# Reshaping a minibinder for a clostridial CGNR zinc finger protein

The target, a zinc finger CGNR domain-containing protein from Clostridium: MDLICFDFINSKWYKEQDGIEPFTKQEWVNKFLITWNLATLPIAEQEDLNELINLRDLLVSIVEHIQERGSISREHIVELNNFMSKTPVYRKIQVYEKQLVLDYECSFYNWKHVINRILGSFAELICNHSIDNIKVCENSSCRFVFYDSSKNHSKRWCCDTCRNLIKVRNFRAKHKEKFK

The starting minibinder, 72 residues long: QEVERLLYVAYRFFMSEMRELREELRRGEVSEAEFEAEREELKQQFLASRQIVFREEGGEEEYGHQYDPALQ

Co-folded model of the target and the binder:
Amino acid sequence: MDLICFDFINSKWYKEQDGIEPFTKQEWVNKFLITWNLATLPIAEQEDLNELINLRDLLVSIVEHIQERGSISREHIVELNNFMSKTPVYRKIQVYEKQLVLDYECSFYNWKHVINRILGSFAELICNHSIDNIKVCENSSCRFVFYDSSKNHSKRWCCDTCRNLIKVRNFRAKHKEKFK
Amino acid sequence: QEVERLLYVAYRFFMSEMRELREELRRGEVSEAEFEAEREELKQQFLASRQIVFREEGGEEEYGHQYDPALQ
């Protein structure tokens, strides 16, 4: 399941790769915005950049807490609500293919709109889907956050590449133990 | 960009395994012959992992020469 909040959380991986915040890279930002059908924006000024980084750190901590404890803490809910209070939305009835839909719109056109989209995606996920489906890849060289749609919430790795890498490590460890 | 990420993840993993193998050699837990055999196996496993990434994600034209294991 492709979610803007997961793409946002996983942007930390690009910072870990080369030590450079991806939201300061215009090309990276352009691809992120295009992927999620968002209007082009210049690189965020320091205040908005700090908000993006702080939000990412919060969402990462929430996902890690879910992985460890299977729940979201009261403190995390308060912090999420504090962020959401900065980008209020209004309700709007819209028509899509002859059906009425209740939508929530933000009046901002800047980085606050992007933050609102990320928060809305994450809030929808934790409120209306099972948090047991939110997983962190068990490959320590990866740690990508993904949605596990498997029947038993049993998926341990984000993709077959990571699954195969870990299987190789386990196979080598067993053979070494056998021959000691 | 998924290709780029997955190639780097596979490379980090390979480098981690090589680091451990070199430490095993230094501690005397593997012979030089065993080291060379395991080193070659790790290189082949990394190359196989790259091909899985390209098969699933594409991008071999653009990224096919990145992360050469021959230097390890």

The target's site combines hydrophobic side chains (Trp13, Phe144, Leu165, Val168) with a positively charged helical stretch (Arg169, Arg172, Lys176). Two binder helices lie against it.

All structures and binding effects here are computed, not measured. Each variant is built on, and compared with, the best design so far, called the parent sequence.

## Glutamate in place of Leu6, arginine in place of Glu56

What happens when each helix changes its charge?

Result: Predicted affinity holds steady, and the parent sequence stays. Leu6 only grazes target Cys159 and Thr161, whereas Glu6 rests against both and hydrogen-bonds to Thr161. Arg56 removes a negative charge near target Asp160. These apparent gains bring no net benefit.

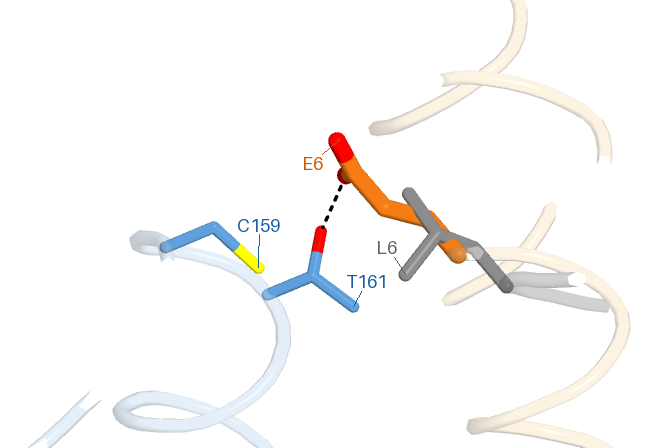
Glutamate (orange) in place of Leu6 (gray), with target Cys159 and Thr161 (blue). In every panel, a dashed line is a polar contact in that particular model; the text goes by what most predictions agree on, which may be fewer bonds.

## Tyrosine in place of Leu42, threonine in place of Ile52

How does the second helix fare with two new hydroxyl groups?

Result: Predicted affinity is about the same, so neither mutation is kept. Tyr42 lies against target Arg172, as leucine does, and adds a hydrogen bond. Thr52 gives up faint contacts with target Thr161 and Asn164.

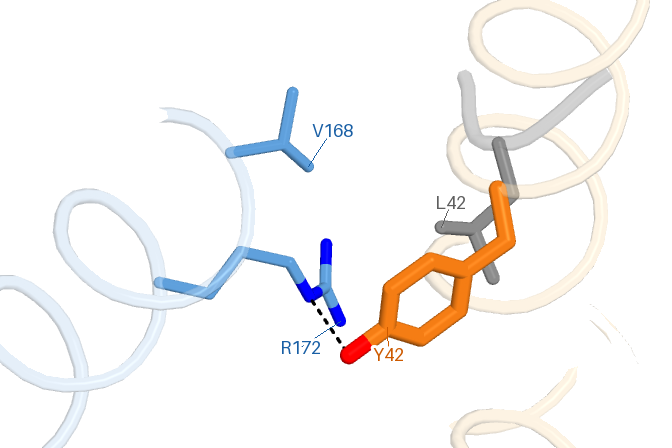
Tyrosine in place of Leu42, with target Val168 and Arg172.

## Glutamate in place of Ala48

What does an extra acid on the second helix do?

Result: Predicted affinity hardly moves, and alanine stays. Neither residue makes lasting contact with the target, which probably explains the indifference.

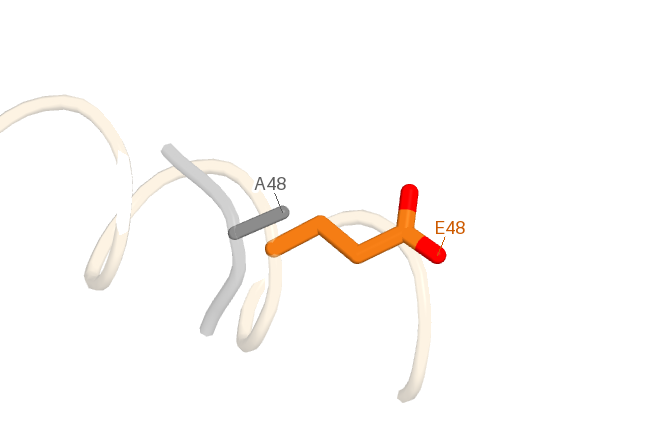
Glutamate in place of Ala48, with no target residue near enough to show.

## Glutamine in place of Glu38, valine in place of Leu42

What if the second helix sheds a charge and some bulk?

Result: The variant matches the parent sequence in predicted affinity and is set aside. The salt bridge from Glu38 to target Arg172 disappears, but Gln38 meets target His175, and Val42 touches Val168 as well as Arg172. New packing may offset the lost charge pair.

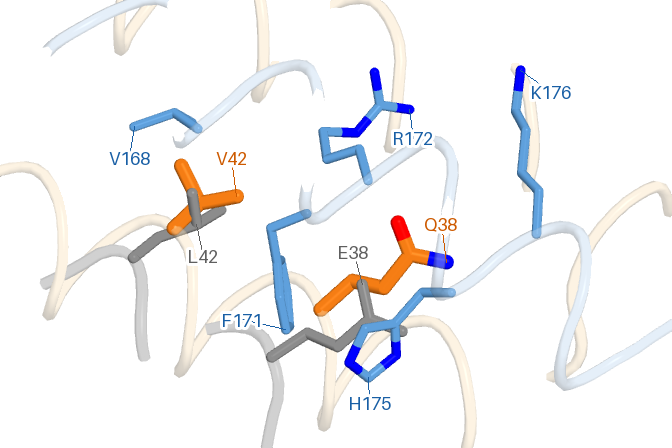
Glutamine in place of Glu38 and valine in place of Leu42, with target Val168, Arg172 and His175.

## Isoleucine in place of Leu42

Does the position of a side chain's branch matter here?

Result: Predicted affinity stays level, and leucine remains. Both isomers lean on target Arg172, as do tyrosine and valine, suggesting that this contact tolerates several shapes.

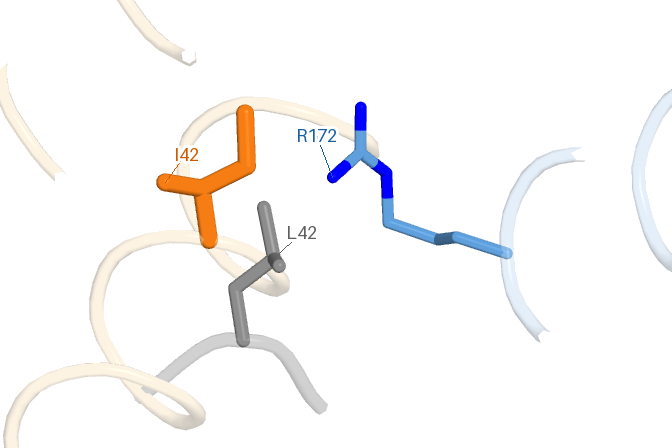
Isoleucine in place of Leu42, with target Arg172.

## Aspartate in place of Tyr8, phenylalanine in place of Glu38

What follows when one helix trades a ring for an acid, and the other does the reverse?

Result: Little changes in predicted affinity, and neither mutation is adopted. Asp8 still touches target Trp13, and hydrogen-bonds to target Gln17 where tyrosine packs. Phe38 exchanges the Arg172 salt bridge for contact with target Phe171, His175 and Phe179, whose rings may compensate.

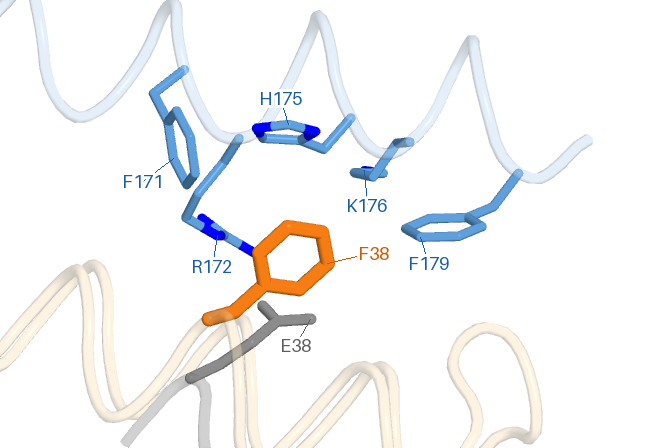
Phenylalanine in place of Glu38, with target Phe171, Arg172, His175 and Phe179.

## Asparagine in place of Gln1

What comes of shortening the binder's first side chain?

Result: Predicted affinity is essentially unchanged, so glutamine stays. Gln1 brushes target Tyr14 and Lys31, while Asn1 hydrogen-bonds through its backbone to that tyrosine. A bond at a potentially mobile chain end may be worth little.

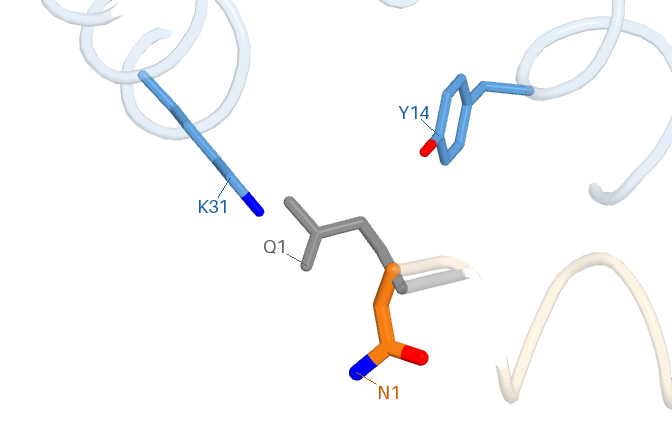
Asparagine in place of Gln1, with target Tyr14 and Lys31.

## Valine in place of Tyr8, phenylalanine in place of Glu17

How does a more hydrophobic first helix fare?

Result: Predicted affinity falls, and the variant is dropped. In the parent sequence, Tyr8 lies against target Trp13 and Gln17, while Glu17 pairs with target Arg169 and Arg172. Phenylalanine cannot form those salt bridges, but the variant cannot be placed reliably on the target, so its contacts and the cause remain uncertain.

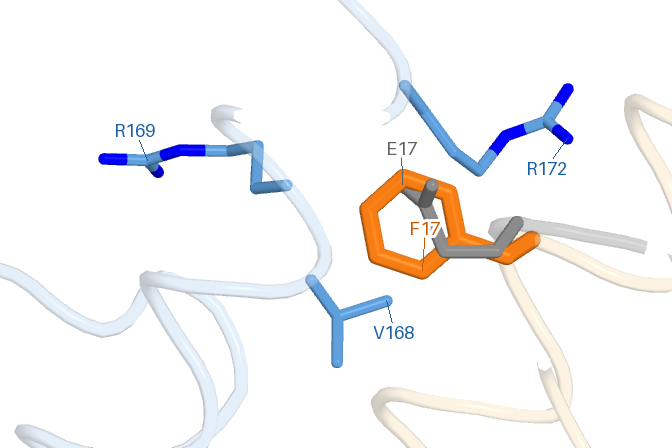
Phenylalanine in place of Glu17, with target Val168, Arg169 and Arg172.

## Aspartate in place of Glu17

What if this acid is one carbon shorter?

Result: Predicted affinity rises, and Asp17 enters the parent sequence. Where glutamate bridges target Arg169 and Arg172, aspartate pairs only with Arg169. Binder Phe13 gains contact with target Asn139 and Ser141, while binder Arg12 leaves Ser141. The shorter acid may let the first helix settle better while preserving a charge pair.

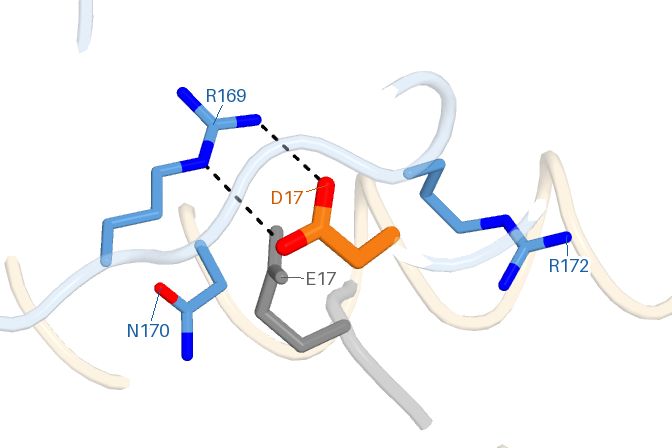
Aspartate in place of Glu17, with target Arg169, Asn170 and Arg172.

## Tyrosine in place of Leu21

What does an aromatic ring do one turn farther along?

Result: Predicted affinity falls, so leucine is retained. Leu21 has no stable target contact, and Tyr21 merely skims target Lys176. The contacts do not explain the loss.

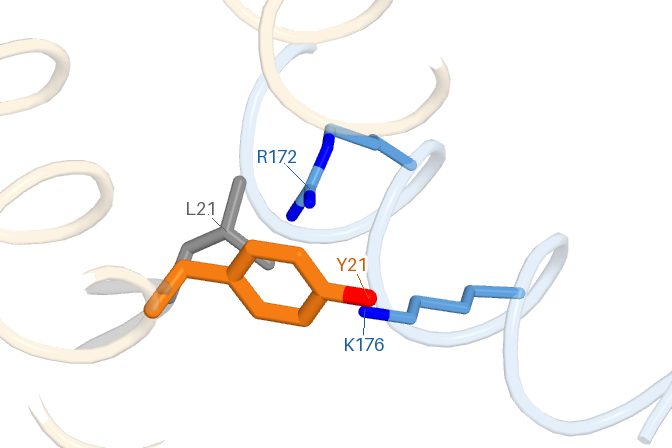
Tyrosine in place of Leu21, with target Arg172 and Lys176.

## Alanine in place of Glu24

What happens when this first-helix side chain shrinks to a methyl group?

Result: The mutation lowers predicted affinity and is discarded. In the current parent sequence Glu24 only just reaches target Lys176, and alanine loses that touch. Although contacts appear elsewhere, removing an acid may weaken longer-range attraction to the target's basic stretch.

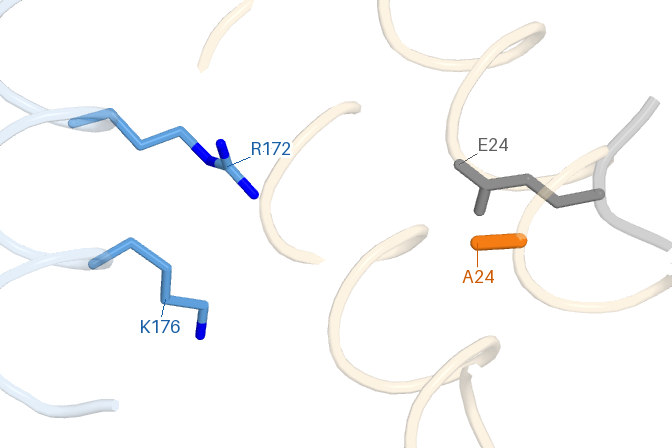
Alanine in place of Glu24, with target Arg172 and Lys176.

## Methionine in place of Phe13, histidine in place of Phe14

What comes of replacing neighboring phenylalanines on the first helix?

Result: Predicted affinity rises sharply, and both mutations join the parent sequence. Met13 keeps contact with target Ser141, Leu165, Ile166 and Arg169, releases Asn139, and hydrogen-bonds through its backbone to Arg169. Flexible methionine may fit this surface better than a rigid ring. Neither Phe14 nor His14 steadily engages the target here, but the mutations arrive together, so neither earns sole credit.

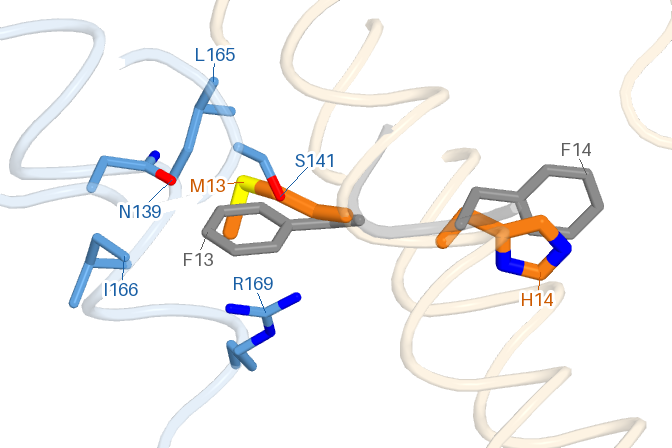
Methionine in place of Phe13 and histidine in place of Phe14, with target Ser141, Leu165, Ile166 and Arg169.

## Valine in place of Glu41

How does a small hydrophobic residue serve at this second-helix position?

Result: No clear shift in predicted affinity follows, and glutamate stays. Valine loses only a glancing contact with target Phe171, which presumably contributes little.

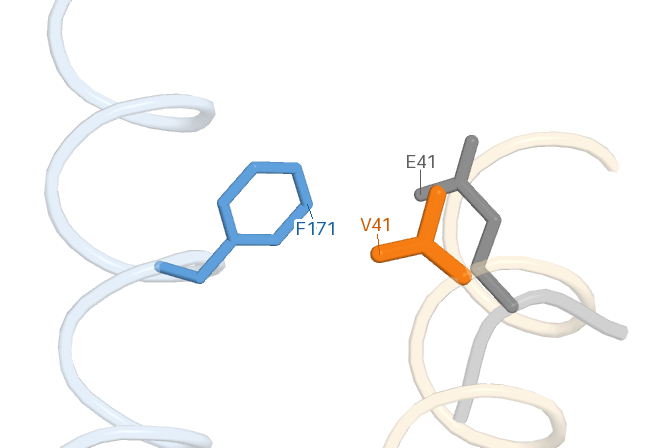
Valine in place of Glu41, with target Phe171.

## Histidine in place of Arg12, glutamate in place of Ile52

What if both helices become more negative?

Result: Predicted affinity falls steeply, and the parent sequence stands. His12 hydrogen-bonds to target Ser141 but forfeits arginine's salt bridge with target Glu16. Glu52 bonds to target Asn164, replacing isoleucine's light contacts around Leu165 and Val168. Binder Met13 and Glu56 also lose their hydrogen bonds to the target. The new bonds seem poor compensation, though either mutation could be responsible.

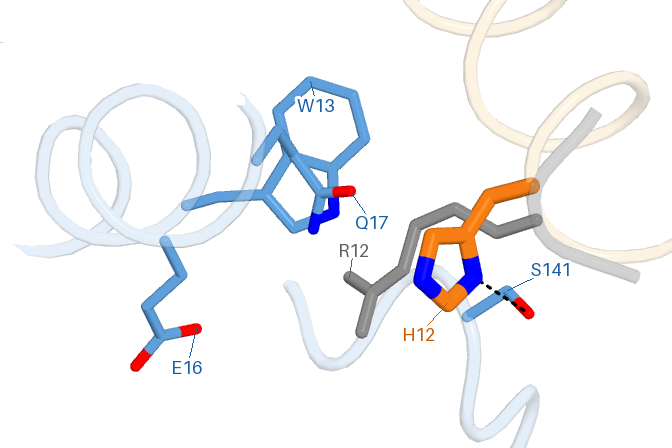
Histidine in place of Arg12, with target Trp13, Glu16, Gln17 and Ser141.

## Histidine in place of Glu41, lysine in place of Glu56

How does the second helix fare with two fewer acids?

Result: Predicted affinity remains similar, and neither mutation carries forward. His41 goes beyond glutamate's faint contact to nestle against target Phe171, Arg172 and His175. Lys56 touches target Thr161 but lacks glutamate's hydrogen bonds to Thr161 and Asn164. Gain and loss may cancel.

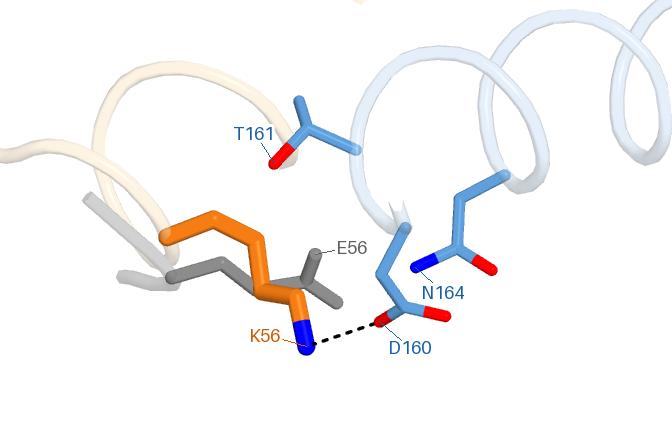
Lysine in place of Glu56, with target Asp160, Thr161 and Asn164.

## Leucine in place of Asp17, alanine in place of Glu57

What happens when an acid on each helix becomes nonpolar?

Result: A large fall in predicted affinity rules out this variant. Leu17 touches target Arg169 but cannot preserve the salt bridge, and binder Met13 loses its backbone bond to that arginine. Ala57 surrenders both packing and a hydrogen bond at target Thr161. Lost polar pairing at either site could explain the decline.

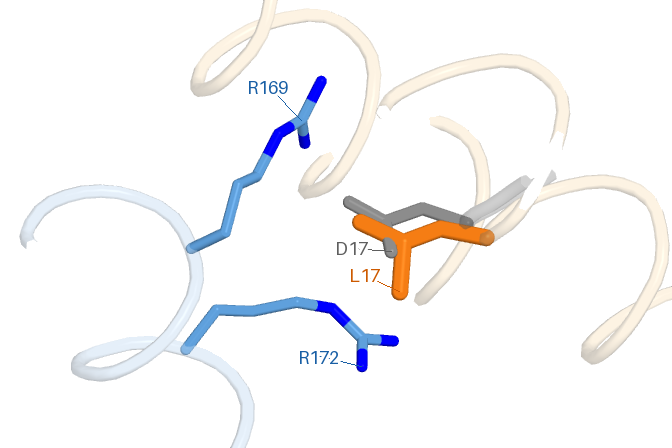
Leucine in place of Asp17, with target Arg169 and Arg172.

## What does this target want from a binder?

The best design carries methionine in place of Phe13, histidine in place of Phe14 and aspartate in place of Glu17. Its predicted affinity is far above the starting design's, and its interface is modelled with confidence.

Its sequence: QEVERLLYVAYRMHMSDMRELREELRRGEVSEAEFEAEREELKQQFLASRQIVFREEGGEEEYGHQYDPALQ

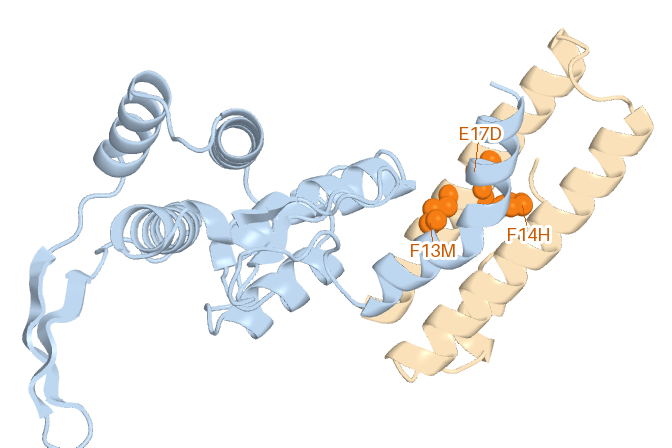
The final complex, with the target pale blue, the binder pale orange and the mutated side chains as orange spheres.

The predictions favor a first helix that covers the target's hydrophobic surface: binder Arg5, Tyr8 and Val9 against target Trp13, and binder Val9, Ala10 and Met13 against target Leu165. Flexible Met13 is favored together with His14.

They also favor complementary charges. Binder Asp17, preferred over glutamate, pairs with target Arg169; binder Glu24 and Glu38 with Arg172; binder Glu20 with Lys176; and binder Arg12 with target Glu16. Binder Glu56 and Glu57 hydrogen-bond to target Thr161.

Binder positions 38, 41, 42, 48 and 56 appear tolerant. The predictions argue against tyrosine at 21, alanine at 24, and histidine at 12 combined with glutamate at 52. Hydrophobic residues at 17 also look unfavorable, although both examples come with a second mutation.